# A nanobody against a Terrabacteria degradation protein

The target is a degradation protein from the Terrabacteria group, possibly a single domain of it: MMGQAVDTRSLPVMPFGPFTLRPFAGDQLMLVRVEAPAGAKTPAHAHPHEQMCLVISGRLRFRIGDEERVLGPFEAIHIPSGMEHEAEALEAVVFYDIFHPVREDYLERLAASDECA

The starting binder is a 126-residue nanobody: DVQLVESGGGLVQAGGSLRLSCAASGFTLDDYNLYWGRQAPGKGREWVSGIYRRGARKAYASSVKGRFTISRDNAKNTLYLQMNNLKPEDTALYYCVKSQVDEEEEDDLSWFLFYWGQGTQVTVSS

Predicted structure:
């Protein structure tokens, strides 16, 4: 049937440390708009979800295993399931993460933040 | 300490069945999202199945849907993967994964962390 169309900039915010996340979930895929200031950094981590990351603006440094890449606008990286990685915003950044399967942990966190409304 | 220990792997002929177990300690299973993943020889890891906290909601990779069933037994603190109608393509190291860190962690970034078991080998002969 017809899919849902959204403006990702208008989706509810899920704060996540220095990162601002706006998730949009389908049945099997999740798209997440992410904004972060310069210096925002993830811990080194690995998850069972396959991931892609697409940078829209700014510069995002990835470390994957022993390798390091700096992504600028319109550059993307694939992160296989279970591959350890970390990311750091070298300047204020906007990027999108894509996950398969859906990050249910993100949806649970987003729902918990709305419960007091 | 969080620990995940897989068992139940082995050699099986195509068409056969195995049940994998993941014994958990250091946390209550029902409070966390749990997953099975696998890694075939010479290939990358892939997600196989998930079972989500506090409910019976389950998800499966398309390659195993209808043949594999994820479940948990909260009394035994054990996660299971029932694998039926096994194919040679299912040959892999199978591992369980726990989402999250406790909300008691010092920063919000702890939600990036997952705990991984060491895995149990499943070999399906044709």
């Amino acid at each position: 049937m017809m899919g849902q169309a959204v403006d990702t900039r208008s989706l509810p915010v899920m704060p996540f440390g220095p990162f601002t996340l706006r998730p949009f979930a389908g049945d099997q895929l999740m798209l997440v708009r992410v904004e972060a200031p310069a210096g925002a950094k993830t811990p080194a981590h690995a998850h069972p979800h396959e991931q892609m990351c697409l940078v829209i603006s700014g510069r995002l440094r990835f470390r994957i295993g022993d390798e390091e890449r700096v992504l600028g606008p319109f550059e993307a990286i694939h992160i296989p399931s279970g591959m350890e990685h970390e990311a750091e915003a070298l300047e204020a950044v906007v990027f999108y993460d894509i996950f398969h399967p859906v990050r249910e942990d993100y949806l649970e966190r987003l729902a918990a933040s709305d419960e007091c409304a | 300490d969080v620990q995940l220990v897989e068992s139940g792997g082995g050699l099986v002929q195509a068409g056969g069945s195995l049940r994998l177990s993941c014994a958990a300690s250091g946390f209550t299973l029902d409070d966390y999202n749990l997953y099975w993943g696998r890694q075939a020889p010479g290939k990358g890891r892939e997600w196989v199945s998930g079972i989500y906290r506090r409910g019976a909601r389950k998800a499966y990779a398309s390659s195993v849907k209808g043949r594999f069933t994820i479940s948990r037994d909260n009394a035994k603190n054990t996660l299971y993967l029932q694998m039926n109608n096994l194919k040679p393509e299912d040959t892999a190291l199978y591992y369980c994964v726990k989402s999250q860190v406790d909300e008691e962690e010092e920063d919000d970034l702890s939600w990036f962390l997952f705990y991984w078991g060491q895995g149990t080998q499943v070999t399906v002969s044709s």

The site includes the target's strand residue F16, a loop stretch from T42 to H49, and a segment from H100 to R109 that ends in a helix. The binder meets it with all three CDRs and part of its framework. Residues are numbered sequentially along each chain, without an antibody numbering scheme.

All structures and outcomes here are computed predictions, untested by experiment. Each candidate carries one replacement in the binder and is compared with the parent, the best design up to that point.

## Around the target's P48

Y35N, in CDR1, is predicted to make the binder much less sticky toward the target. The parent's Y35 lies against the target's P48 and H49, whose rings are natural partners for an aromatic side chain. With asparagine, no reliable complex emerges. A short polar group probably cannot cover the same surface.

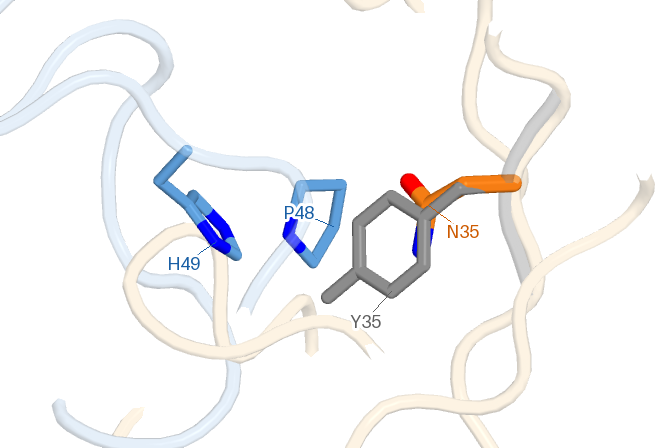
Y35N overlaid on the parent's pose near P48 and H49, with the old side chain gray, the new one orange and target residues blue. Here and below, any dashes link polar atoms that lie close in one sampled model; a bond that most other predictions lack is treated as absent in the text.

For V97A, in CDR3, the forecast is a large loss in affinity. V97 also touches the target's P48, and the alanine candidate has no dependable binding pose. Removing two methyl groups may leave a gap beside the proline.

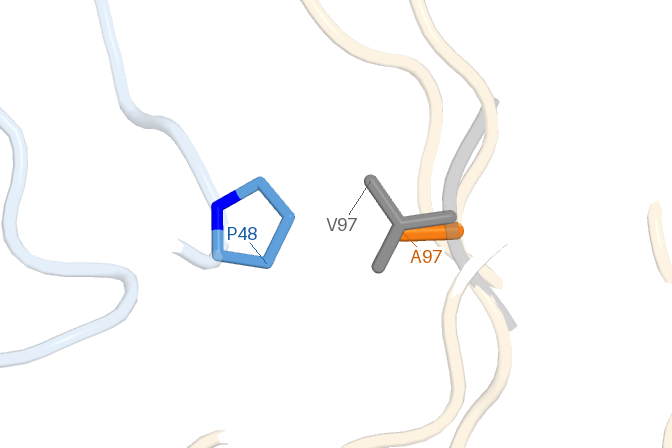
V97A beside the target's P48.

F114L, also in CDR3, is classed as strongly affinity-reducing in the prediction. F114 contacts the target's H47, P48, H49 and R103, whereas with leucine the binder's placement becomes uncertain. Leucine is hydrophobic too, so the missing property may be the broad, flat ring.

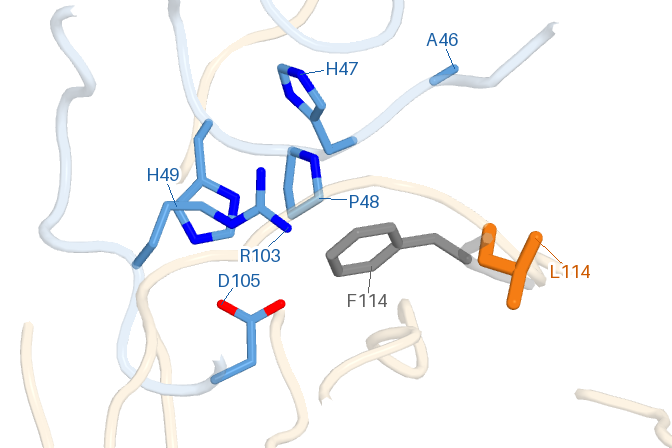
F114L overlaid on the parent's pose, with the target's A46 to H49, R103 and D105.

## The F16 patch and the wider site

If W111V is made in CDR3, the binder is expected to bind worse. Tryptophan spans the target's F16, D105 and R109, while valine keeps only F16. The smaller side chain seems too short to bridge strand and helix.

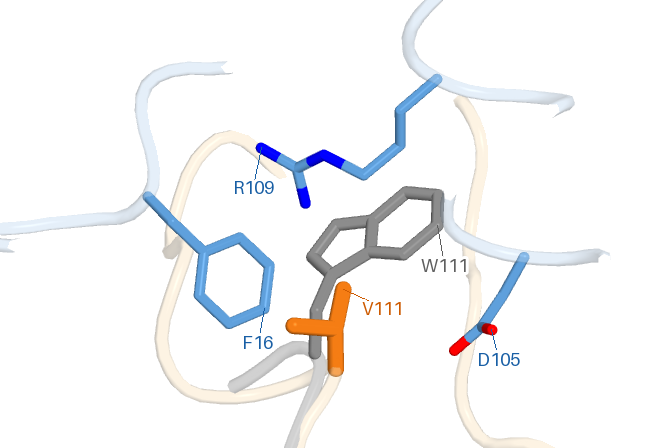
W111V with the target's F16, D105 and R109.

Y35W leaves the binder far less sticky in the prediction. Tyrosine's fit against the target's P48 and H49 gives way to an unreliable pose. Since both asparagine and tryptophan fare poorly, the position appears to need a particular size and shape as well as a ring.

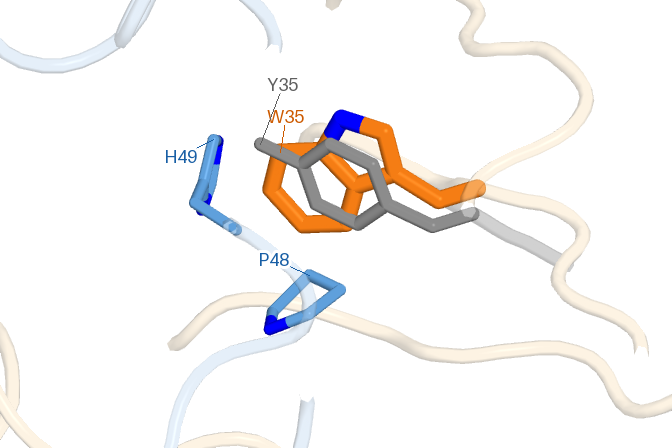
Y35W near the target's P48 and H49.

F112M, in CDR3, brings a predicted gain in affinity. Methionine keeps phenylalanine's partners on the target, F16, T42, P43 and H45, and the binder's L109 gains contact with F16 and G17. A flexible hydrophobic chain may let the loop settle more closely, although the unchanged partners at position 112 do not explain the gain themselves. This candidate becomes the parent.

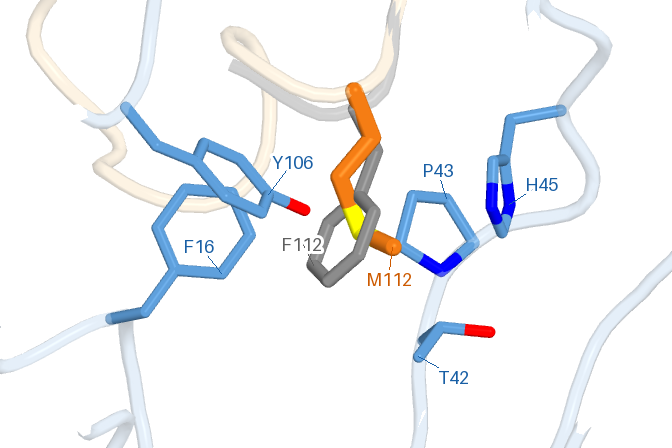
F112M among the target's F16, T42, P43, H45 and Y106.

The computed verdict on Y52E, in CDR2, is strongly affinity-reducing. Y52 rests against the target's E104, and the glutamate candidate finds no convincing pose. The replacement probably both removes a packing surface and brings like charges together, since this helix also carries E108.

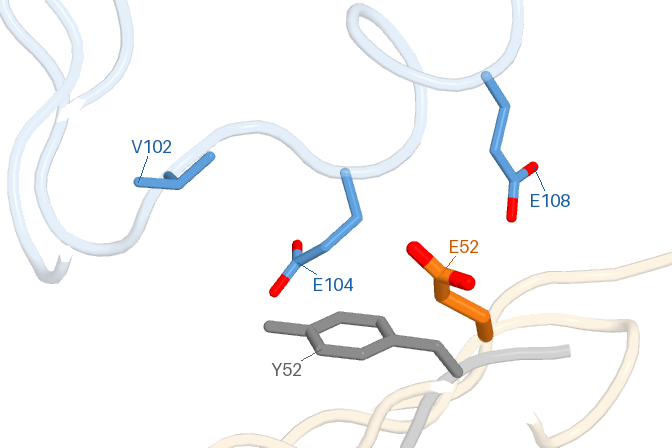
Y52E near the target's V102, E104 and E108.

With F114Y, the binder is predicted to bind worse. Tyrosine still lies against the target's H47 and P48 and forms hydrogen bonds to R103 and D105, but it loses the packing on H49 and R103. The hydroxyl may displace the ring or be costly to take out of water. New hydrogen bonds do not guarantee a better interface.

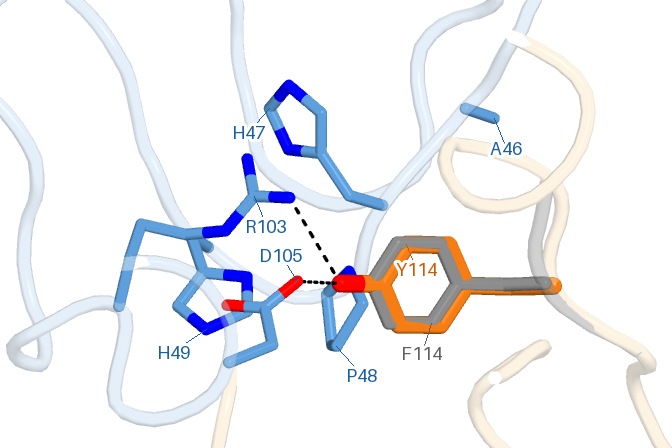
F114Y with the target's A46 to H49, R103 and D105.

## Along CDR3

V101L leaves the binder's predicted stickiness about the same. Neither side chain makes lasting contact with the target. Elsewhere, the binder's L113 gains contact with the target's H45, and the binder's R45 stops packing against the target's G82, with little apparent net effect. The parent keeps valine.

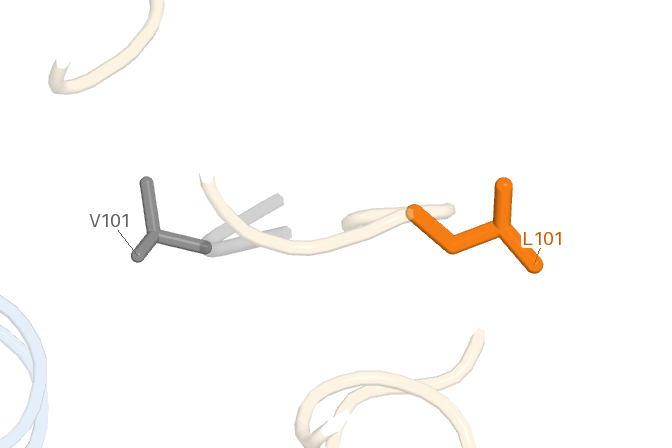
V101L, with the parent overlaid on the new pose and no target residue close enough to draw.

The modelled result of D108Y is a gain in affinity. In the parent, D108 touches the target's F16 and R109 and forms a salt bridge with the latter. Tyrosine gives up R109 and lies across F16, G17 and P18, while the binder's L109 loses its contacts with F16 and G17. A ring covering this largely nonpolar surface is plausibly worth more than the charge pair. The replacement joins M112 in the new parent.

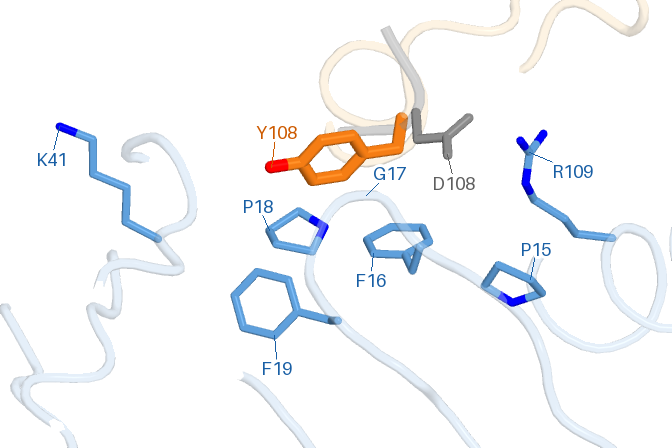
D108Y with the target's P15 to F19, K41 and R109.

L109Y is classed as roughly affinity-neutral in the prediction. Leucine and tyrosine each touch only the target's P43, so the larger ring finds no new partner. Leucine stays.

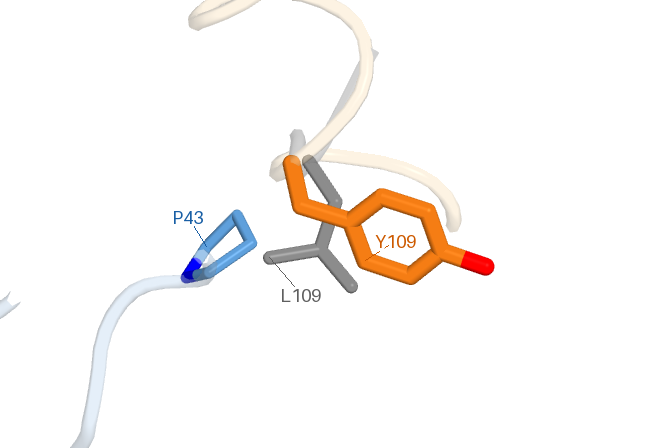
L109Y beside the target's P43.

## From P48 across to F16

If Y35R is made, the binder is expected to bind far worse. In place of tyrosine's packing on the target's P48 and H49, there is again no trustworthy pose. Arginine is long, flexible and charged, and like asparagine and tryptophan it seems unable to reproduce tyrosine's fit.

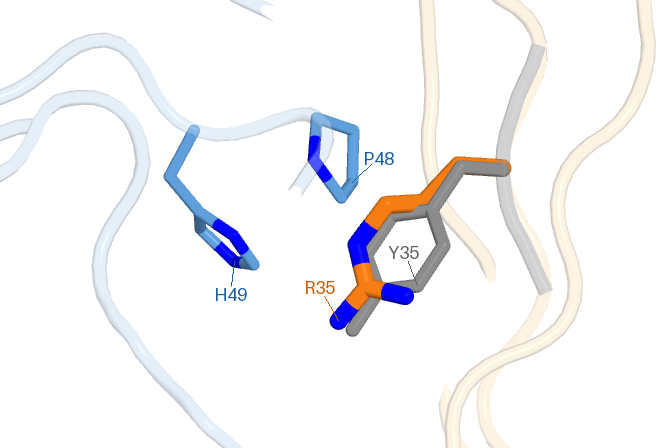
Y35R overlaid on the parent's pose near the target's P48 and H49.

F114I is predicted to make the binder much less sticky. The current parent's F114 touches the target's H47, P48 and H49, but isoleucine leaves the complex poorly defined. Both aliphatic replacements cost more than tyrosine does, which suggests that the ring matters most and is best left without a hydroxyl.

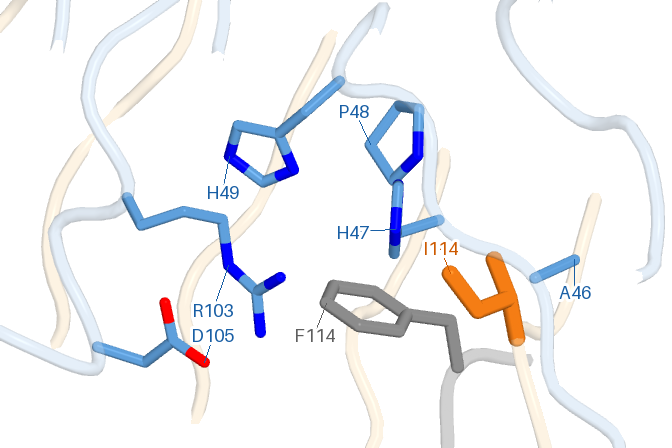
F114I with the target's A46 to H49, R103 and D105.

For M112V, the calculation points to a loss in affinity. Valine retains the target's F16, P43 and H45 but no longer reaches T42. Phenylalanine and methionine both reach it, so length appears useful here, with methionine perhaps adding adaptability.

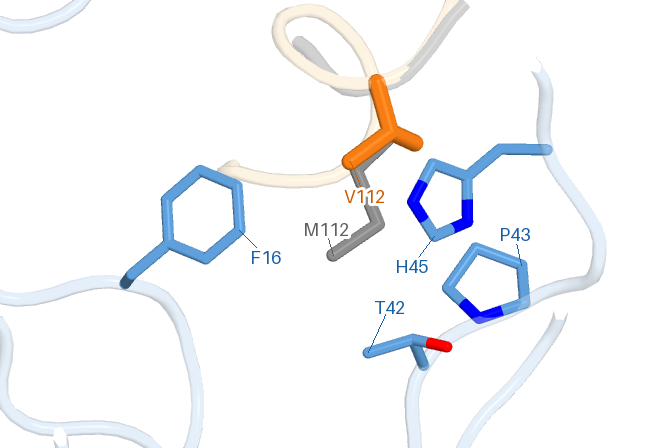
M112V among the target's F16, T42, P43 and H45.

W111F falls in the affinity-enhancing class, as predicted. In this parent, W111 contacts the target's F16 and R109. Phenylalanine keeps both, adds D105 and Y106, and comes with a backbone hydrogen bond to R103. A single ring may sit closer to the helix than tryptophan can, while supplying the reach that valine lacks. The replacement is kept.

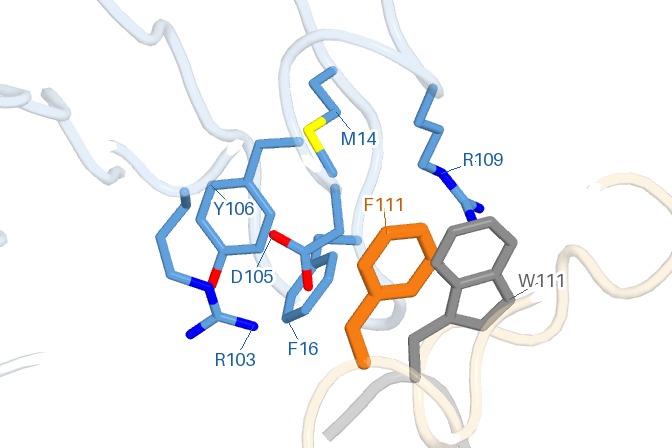
W111F with the target's M14, F16, R103, D105, Y106 and R109.

## The whole interface

The best design combines D108Y, W111F and F112M, all in CDR3. It is predicted to bind far better than the starting nanobody, and its interface is modelled with confidence.

Its sequence is: DVQLVESGGGLVQAGGSLRLSCAASGFTLDDYNLYWGRQAPGKGREWVSGIYRRGARKAYASSVKGRFTISRDNAKNTLYLQMNNLKPEDTALYYCVKSQVDEEEEDYLSFMLFYWGQGTQVTVSS

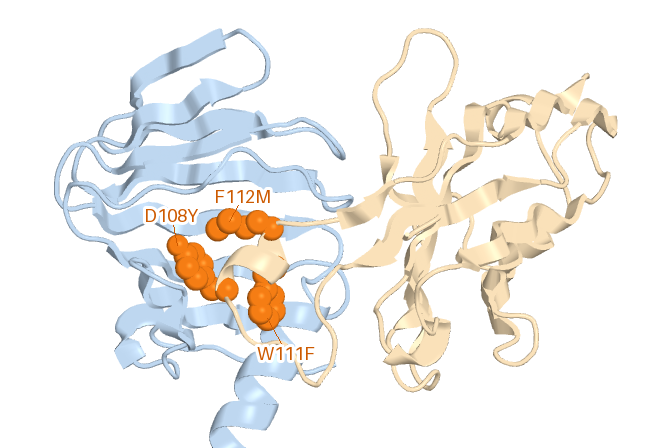
The final complex, with the target pale blue, the binder pale orange and the side chains that differ from the start shown as orange spheres.

The predictions favor closely fitted packing in two areas. Around the target's P48, the binder does best with tyrosine at 35, valine at 97 and phenylalanine at 114, where every tested alternative is expected to weaken binding. Around the target's F16, it does best with an aromatic ring at 108, a single ring at 111 and a long, flexible hydrophobic chain at 112. Positions 101 and 109 tolerate the larger side chains tried, without evident benefit.

Against the target's acidic helix, the predictions favor keeping the binder's Y52. The binder's R53 and R57 pair with the target's E108 and E104, and its framework W47 and W116 add packing, but none of these four is tested by replacement.

The changes to avoid are shrinking the side chains that meet P48, substituting a bulkier or charged residue at 35, putting valine at 111 or 112, placing an acid beside the target's E104, and trading the fit of F114 for extra hydrogen bonds.